# Designing an antibody Fv against a charged face of a ubiquitin-like protein

A surface that mixes charged and nonpolar side chains poses a double problem: a binder must cover the nonpolar parts while compensating the charges it takes out of water. The target here, a ubiquitin-like domain-containing protein from Bangiophyceae, presents such a site, with acidic and basic residues set among alanines and a leucine.

Target sequence: MIDVICDDRLGVKLRVRCNPDDTIADLKKLIAAQTGTRAEKLRIQKFYTVYKDHIMLSDYEIKHGTEVEIYYD

Starting Fv: VH: EVQLVQSGAEVKKPGSSVKVSCKASGYISKFILINWVRQAPGQGLEWMGEIDIDYDVTFYAQKFQGRVTITADKSTSTAYMELSSLRSEDTAVYYCARTLERGGLPYGLAYWGQGTTVTVSS VL: DIQMTQSPSSLSASVGDRVTITCRISENVEKYVAWYQQKPGKAPKLLIYAADNLEDGVPSRFSGSGSGTDFTLTISSLQPEDFATYYCQHDWNKPWTFGQGTKLEIK

In silico complex, binder last:
């Protein structure tokens, strides 16, 4: 289990506990569960890289304490 | 086949608590989202909250915030709903239900437990 | 919370009739609406998901339509087993809520 810090860029940072072999789609589902929103409405990125749903967190080198940005489309 | 089996009927006094269990079995996906819905006699359906059993993440309807506690035991695929400070208007059938999954996304409540009747009377 | 208002609250109809039940929602939920049938003493049964998708095993006389704030459940030719209470429900942002129900009775 690792903690990923999800920043909505509006003053809220969510600590989301997940597994390194979870996919980005799985991370979206976990964020949605904490926020009461729909996972398919989320976009996750770091700087200018938009993360793709089917890729594992570890493949993007997302580790414990990594910060990512979340957007609602 | 997905099945949800709930604990048996309860008769409770005002001011006490009740804890209803919901065991999920059959085909089990990575995300097991159990919802709790109640229905008072002759009344409609009321959503109470949900839990992801595997990640232990909960979301509560504001009406029940502070009185309801939803928990899970991942090892037995069982969810629990505890309602405290019971009143006569809490007399209802309590259902657990699991979302329909299509394209990896939750839609509607496709799988329902048999319901647990909770009667609050003095 | 998102409010859902069904119309009518009750109706009487004959076998073979076309029945329409509507659901008006207090904000745009896109197509995130489900419909349920409930018979006395039983758990609700999912009929329609995502506004217009028929759940497996549900007879084709049931259909759903709508988007945004106005949704409709239609039974094209009413059968004796269709006398029940029907609920709409949004599965947009939480908390999820149900309409108050529509009781369909045999005439």
């Amino acid at each position: 289990m690792i903690d990923v810090i999800c920043d909505d860029r509006l003053g809220v940072k969510l600590r989301v506990r997940c597994n390194p072999d979870d996919t980005i789609a799985d991370l979206k589902k976990l964020i949605a569960a904490q926020t009461g929103t729909r996972a398919e409405k989320l976009r996750i990125q770091k700087f200018y890289t938009v993360y793709k749903d089917h890729i594992m967190l570890s493949d993007y080198e997302i580790k414990h304490g990594t910060e990512v940005e979340i957007y609602y489309d | 086949e997905v099945q949800l089996v709930q604990s048996g009927a309860e008769v409770k006094k005002p001011g006490s608590s009740v804890k209803v269990s919901c065991k999920a079995s059959g085909y089990i996906s990575k995300f097991i989202l159990i919802n709790w819905v109640r229905q008072a006699p002759g009344q409609g359906l009321e959503w109470m909250g949900e839990i992801d059993i595997d990640y232990d993440v909960t979301f509560y309807a504001q009406k029940f915030q502070g009185r309801v506690t939803i928990t899970a035991d991942k090892s037995t695929s069982t969810a629990y709903m505890e309602l405290s400070s019971l009143r006569s208007e809490d007399t209802a059938v309590y259902y657990c239900a699991r979302t329909l999954e299509r394209g990896g996304l939750p839609y509607g409540l496709a799988y329902w437990g048999q319901g647990t009747t909770v009667t609050v009377s003095s | 919370d998102i409010q859902m208002t069904q119309s009518p609250s009750s109706l009487s109809a004959s076998v073979g009739d076309r029945v329409t039940i509507t659901c008006r929602i207090s904000e745009n939920v896109e197509k995130y609406v489900a419909w349920y049938q409930q018979k006395p003493g039983k758990a609700p049964k999912l009929l329609i998901y995502a506004a217009d998708n028929l759940e497996d095993g549900v007879p084709s006389r049931f259909s759903g339509s709508g988007s945004g704030t106005d949704f409709t459940l239609t039974i094209s030719s009413l059968q004796p087993e269709d006398f029940a209470t029907y609920y709409c429900q949004h599965d947009w942002n939480k908390p999820w809520t149900f309409g108050q129900g529509t009781k369909l009775e045999i005439k």

All structures are computer models, and the effects on binding are predicted from them rather than measured. Numbering is sequential along each chain and follows no antibody scheme. Binder residues are marked VH or VL, and unmarked residues belong to the target. Each trial modifies the current lead, initially the starting Fv, and is compared with it.

## Trial 1: VH L33I/L105S and VL N93K

VH L105, in CDR-H3, packs against E40. VH L33 has no stable target contact, and VL N93 only grazes G36, T37 and R38. Predicted affinity increases, and the triple mutant becomes the current lead.

VH S105 lightly touches R38 and E40, VL K93 grazes G36, and VH I33 still lacks a stable contact. VL D91 gains a salt bridge to R38, while packing is lost between VL Y32 and E40 and between VL W92 and R38. The new charge pair may outweigh these losses, but no single mutation can be credited.

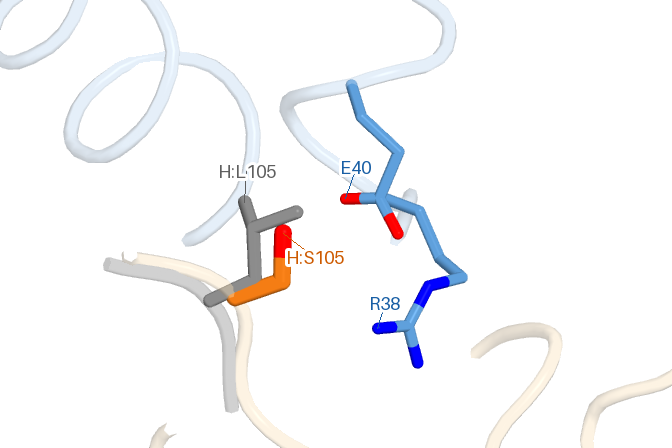
VH L105S beside target R38 and E40, with the old side chain gray, the new one orange and target residues blue. In every panel, a dashed line is a polar contact in that particular model; a bond that most other predictions lack is treated as absent in the text.

## Trial 2: VL Y32H/W92Y

VL Y32, in CDR-L1, lies against R38 and K41 and hydrogen-bonds to E40. VL W92, in CDR-L3, covers K41. The modelled interaction gets weaker, and the current lead stays.

VL H32 retains only the R38 packing, and VL Y92 just brushes R38 and K41. A new hydrogen bond from VH S105 to E40 apparently cannot compensate for the smaller rings' lost contacts.

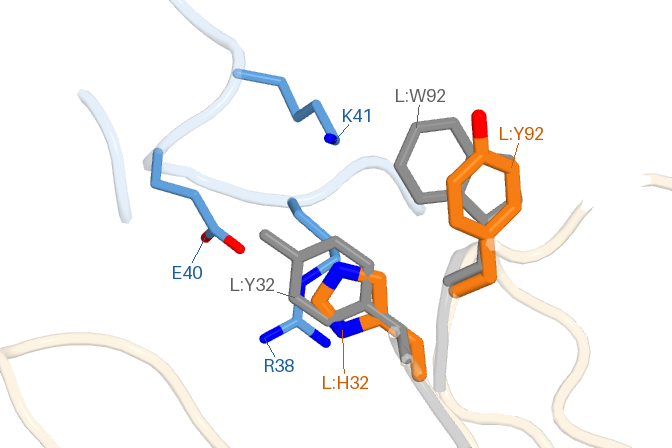
VL Y32H/W92Y with target R38, E40 and K41.

## Trial 3: VH F31L/G104E

VH F31, in CDR-H1, rests on helix residues D26, K29 and L30, and the VH G104 backbone hydrogen-bonds to K29. Computed binding goes down sharply, and both mutations are dropped.

VH E104 packs against K29 and forms a salt bridge with it, but VH L31 reaches only K29. Reduced coverage of the helix is a likely cause, although the two effects are not separated.

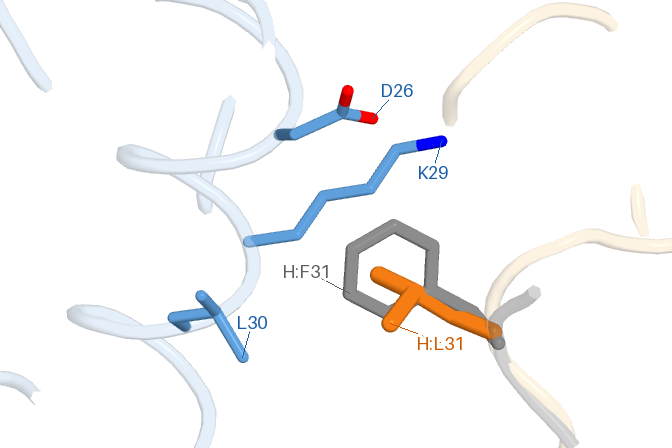
VH F31L with target D26, K29 and L30.

## Trial 4: VL Y32T/W92D/K94L

VL Y32 contacts R38, E40 and K41, and VL W92 contacts K41. VL K94 sits against G36, with a hydrogen bond between their backbones. Predicted affinity decreases greatly, leaving the current lead in place.

The variant cannot be placed reliably on the target, so its contacts are unknown. Removing both aromatic rings plausibly strips away the surface that supports the long basic side chains.

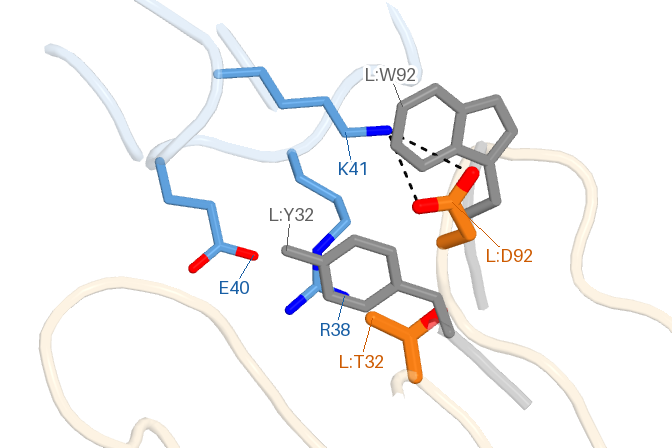
VL Y32T/W92D with target R38, E40 and K41.

## Trial 5: VH F31E

A carboxylate replaces the ring that covers D26, K29 and L30. The modelled interaction gets much weaker, and the mutation is discarded.

VH E31 forms a salt bridge with K29, but the ring's packing is gone, as is that of VH K30 against D26. As with leucine, engaging K29 alone seems insufficient. The nearby D26 may also repel the acid.

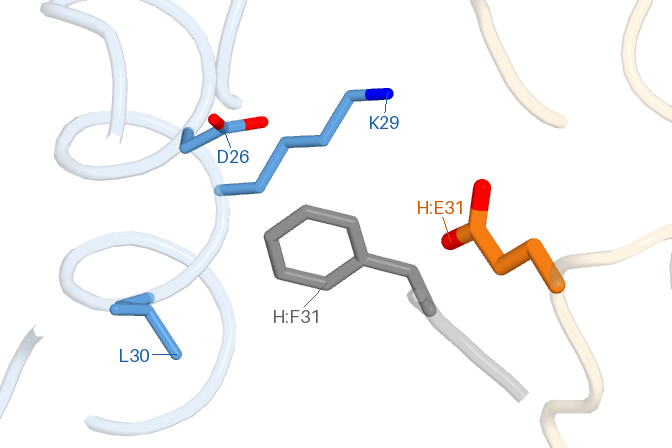
VH F31E with target D26, K29 and L30.

## Trial 6: VL Y32F

This mutation removes only the hydroxyl from the tyrosine that bonds to E40 and lies along R38 and K41. Computed binding goes down, so tyrosine stays.

VL F32 keeps only the R38 contact, and VH F59 loses its packing against T35. Histidine also lacks the E40 bond, which suggests that the hydroxyl both engages the acid and positions the ring.

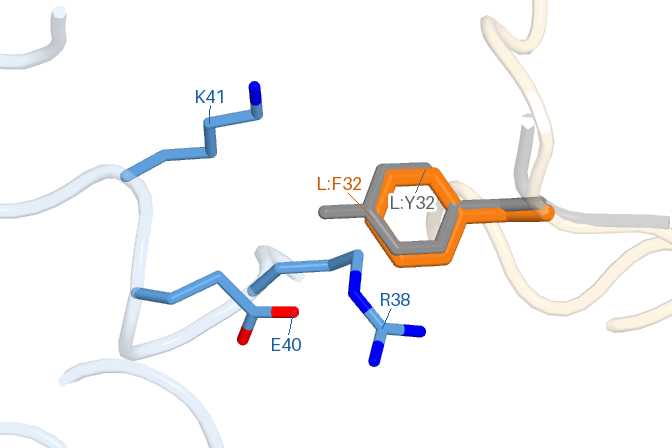
VL Y32F with target R38, E40 and K41.

## Trial 7: VH F31I/Y55D

VH F31 covers D26, K29 and L30. VH Y55, in CDR-H2, packs against M1 and L30 and hydrogen-bonds to D22. A large decrease in predicted affinity follows, and neither mutation is kept.

No dependable binding orientation emerges. Losing both rings around L30 and placing an acid near D22 could each contribute.

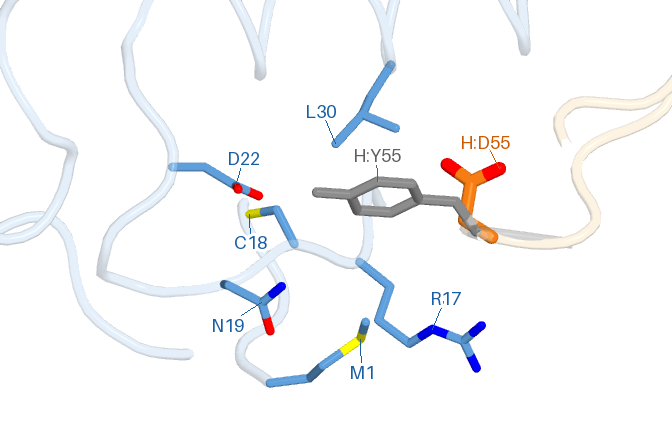
VH Y55D overlaid on the current lead's pose, with target M1, R17, C18, N19, D22 and L30.

## Trial 8: VH I28T and VL E30N/K93I

VL E30, in CDR-L1, forms a salt bridge with K41. VL K93 grazes G36, and VH I28 makes no lasting contact. Computed binding goes down steeply, and the set is dropped.

The variant's position is uncertain. Loss of the K41 charge pair is the most evident candidate, but the other mutations might alter loop shape.

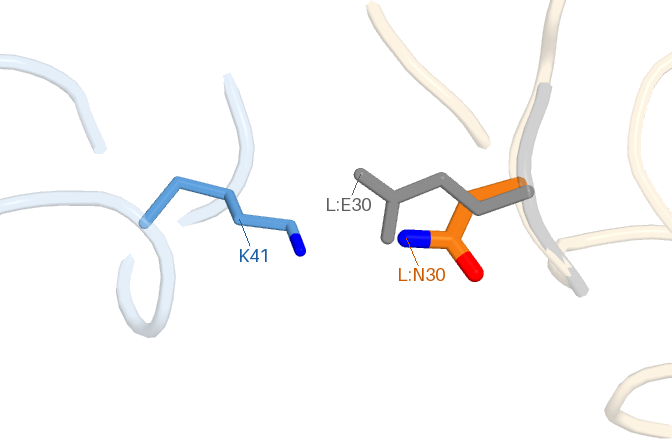
VL E30N overlaid on the current lead's pose, with target K41.

## Trial 9: VH V57G/Y107G

VH V57, in CDR-H2, packs against A33 and Q34, while VH Y107, in CDR-H3, brushes R38. The modelled interaction gets far weaker, and the current lead is retained.

The complex is too uncertain to assign contacts. Glycine removes both side chains and frees the backbone, so lost packing and looser loops are plausible causes.

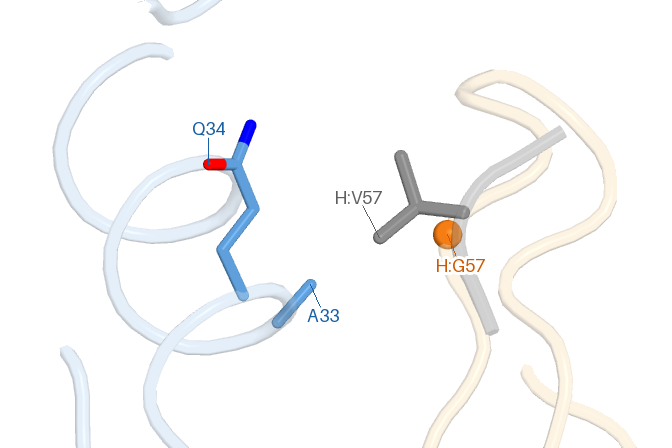
VH V57G overlaid on the current lead's pose, with target A33 and Q34.

## Trial 10: VH G104L

Leucine adds a side chain where CDR-H3 meets K29 through a backbone hydrogen bond. Predicted affinity is essentially unchanged, and glycine stays.

VH L104 packs against A25, K29, A39 and E40, and VH S105 gains a hydrogen bond to E40, but the backbone bond to K29 is lost. There appears to be room for bulk here, with gains and losses roughly cancelling.

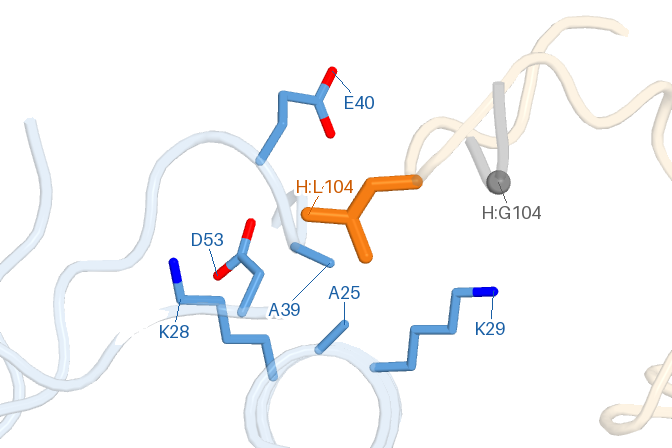
VH G104L with target A25, K28, K29, A39, E40 and D53.

## Trial 11: VH F59L and VL K94Y

These positions converge on the end of the target helix: VH F59 lies against T35 and G36, and VL K94 contacts G36 and bonds to its backbone. Computed binding goes down markedly, and the pair is discarded.

No reliable arrangement is found. Leucine may cover this surface less well, or tyrosine may disturb the close approach of the backbones.

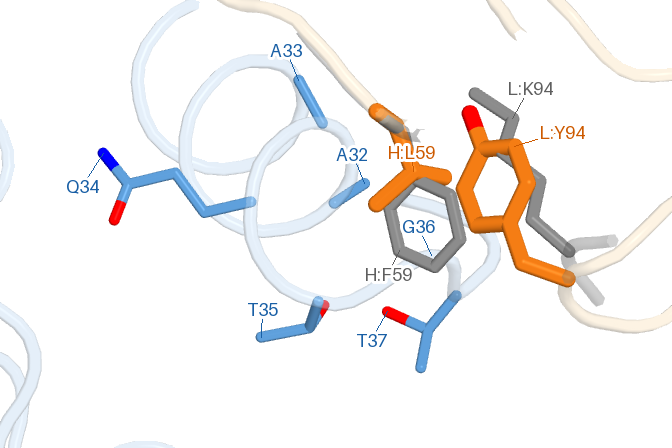
VH F59L and VL K94Y overlaid on the current lead's pose, with target A32 through T37.

## Trial 12: VH K30R/Y55N/P106G

VH K30 forms salt bridges with D22 and D26, VH Y55 contacts M1, D22 and L30, and the VH P106 backbone bonds to R38. Predicted affinity decreases sharply, so the current lead stands.

The new contacts cannot be established. Because arginine preserves the charge, the missing tyrosine ring and a more flexible CDR-H3 seem the likelier causes.

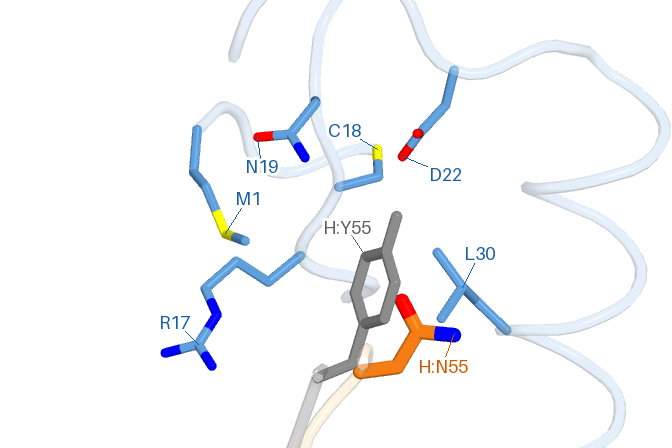
VH Y55N overlaid on the current lead's pose, with target M1, R17, C18, N19, D22 and L30.

## Trial 13: VH F31N/G104W and VL D91Y

VH F31 covers D26, K29 and L30, and VH G104 bonds to K29. VL D91 holds R38 through a salt bridge and a backbone hydrogen bond. The modelled interaction gets much weaker, and nothing is carried forward.

The bound geometry is unresolved. Losing the helix-covering ring and the R38 charge partner could explain the result, so it says little about tryptophan itself.

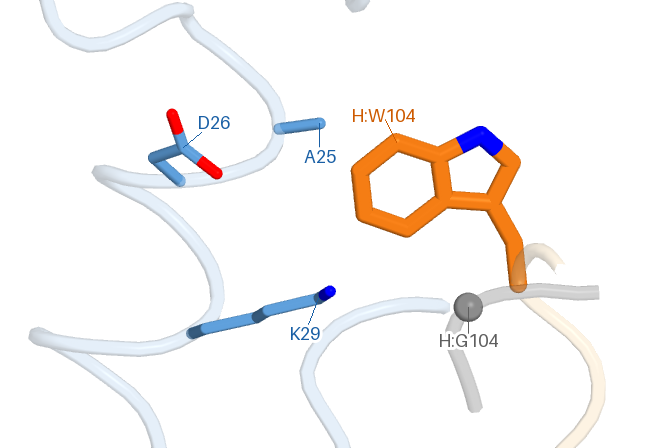
VH G104W overlaid on the current lead's pose, with target A25, D26 and K29.

## Trial 14: VH Y55L

Leucine replaces the tyrosine that covers M1 and L30 and bonds to D22. Computed binding goes down by a wide margin, and tyrosine is retained.

This mutation alone leaves no trustworthy model of the complex. Nonpolar character is apparently not enough: like aspartate and asparagine, leucine lacks the combination of a flat ring and a distant hydroxyl.

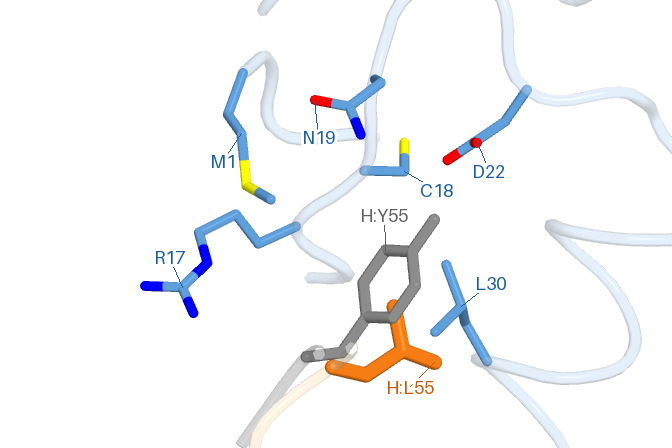
VH Y55L overlaid on the current lead's pose, with target M1, R17, C18, N19, D22 and L30.

## Trial 15: VH G104S

A small polar residue replaces the glycine whose backbone bonds to K29. The modelled interaction stays about as strong, and the current lead is unchanged.

VH S104 preserves that bond, and VH F59 gains packing against Q34. The serine side chain finds no evident partner, consistent with a tolerant position.

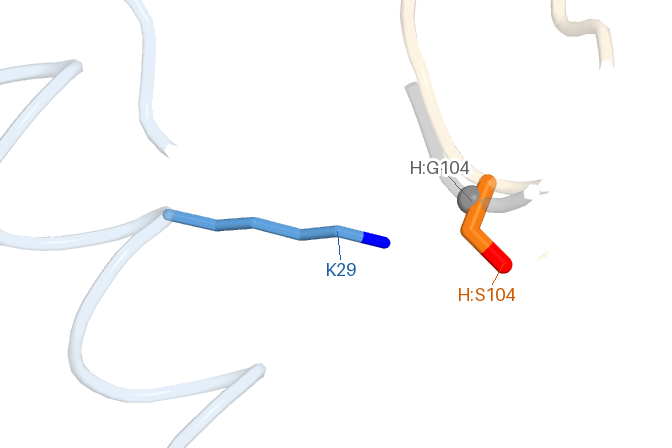
VH G104S with target K29.

## Trial 16: VH D52V

Valine replaces a CDR-H2 aspartate that has no stable target contact. Predicted affinity increases, and this variant becomes the current lead.

VH V52 only grazes A33, so direct contacts do not explain the gain. Removing a charge near a nonpolar surface may lower the cost of shedding water.

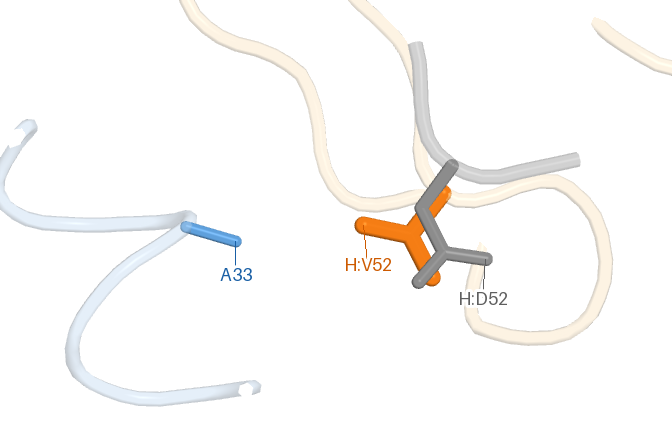
VH D52V with target A33.

## Trial 17: VH G104I/P106F

In the current lead, VH G104 only brushes K29, and the VH P106 backbone bonds to R38. Computed binding goes up, and both mutations are kept.

VH I104 packs against A25, K28, K29, A39 and E40. VH F106 retains the R38 bond and adds packing against K29, while VH S105 gains a hydrogen bond to E40. Covering the alanines and the lysines' hydrocarbon stems probably helps. However, leucine at VH 104 makes similar contacts without a predicted gain, and neither mutation is tested alone.

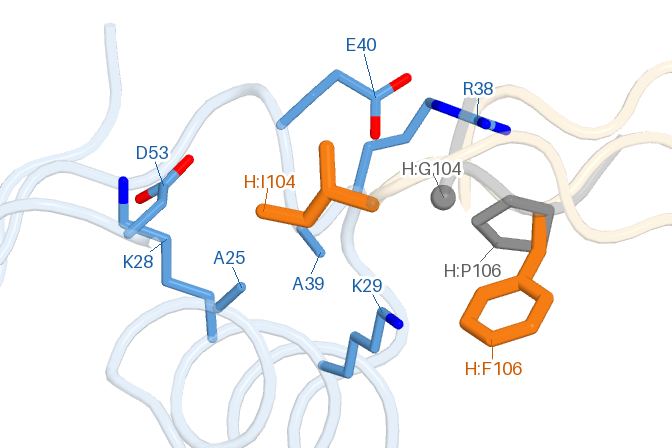
VH G104I/P106F with target A25, K28, K29, R38, A39, E40 and D53.

## The resulting design

The best design overall combines VH L33I/D52V/G104I/L105S/P106F with VL N93K. Its predicted affinity is far higher than that of the starting Fv, and its interface is modelled with confidence.

Final Fv: VH: EVQLVQSGAEVKKPGSSVKVSCKASGYISKFIIINWVRQAPGQGLEWMGEIVIDYDVTFYAQKFQGRVTITADKSTSTAYMELSSLRSEDTAVYYCARTLERGISFYGLAYWGQGTTVTVSS VL: DIQMTQSPSSLSASVGDRVTITCRISENVEKYVAWYQQKPGKAPKLLIYAADNLEDGVPSRFSGSGSGTDFTLTISSLQPEDFATYYCQHDWKKPWTFGQGTKLEIK

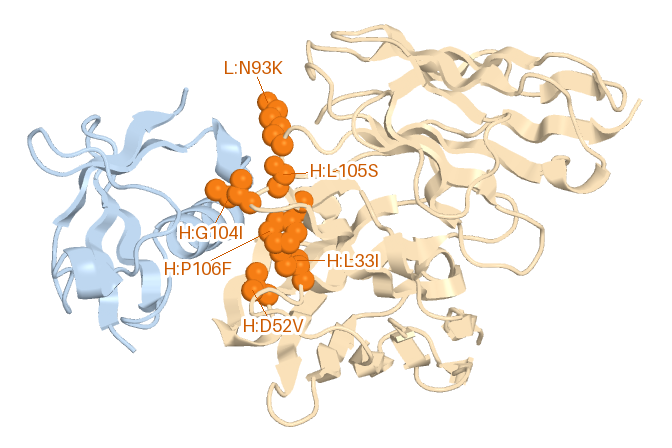
The whole final complex, with the target pale blue, the binder pale orange and side chains that differ from the start as orange spheres.

## What the predictions favor

The predictions favor aromatic packing flanked by complementary charges. Single mutations give the clearest support for phenylalanine at VH 31 over D26, K29 and L30, and for tyrosines at VH 55 and VL 32, which combine packing with hydrogen bonds to D22 and E40, respectively.

In the final model, VH K30 pairs with D22 and D26, VH E101 with K29, VL D91 with R38, and VL E30 with K41. VH V57, VH F59 and VL K94 cover A33 through G36, and VL W92 lies against K41. These roles are less certain, because none is tested alone.

Valine is favored over aspartate at VH 52, and bulky nonpolar residues are favored together at VH 104 and 106. The predictions argue against shrinking the interface aromatics, removing the hydroxyl of VL Y32, or trading the broad packing of VH F31 for a salt bridge.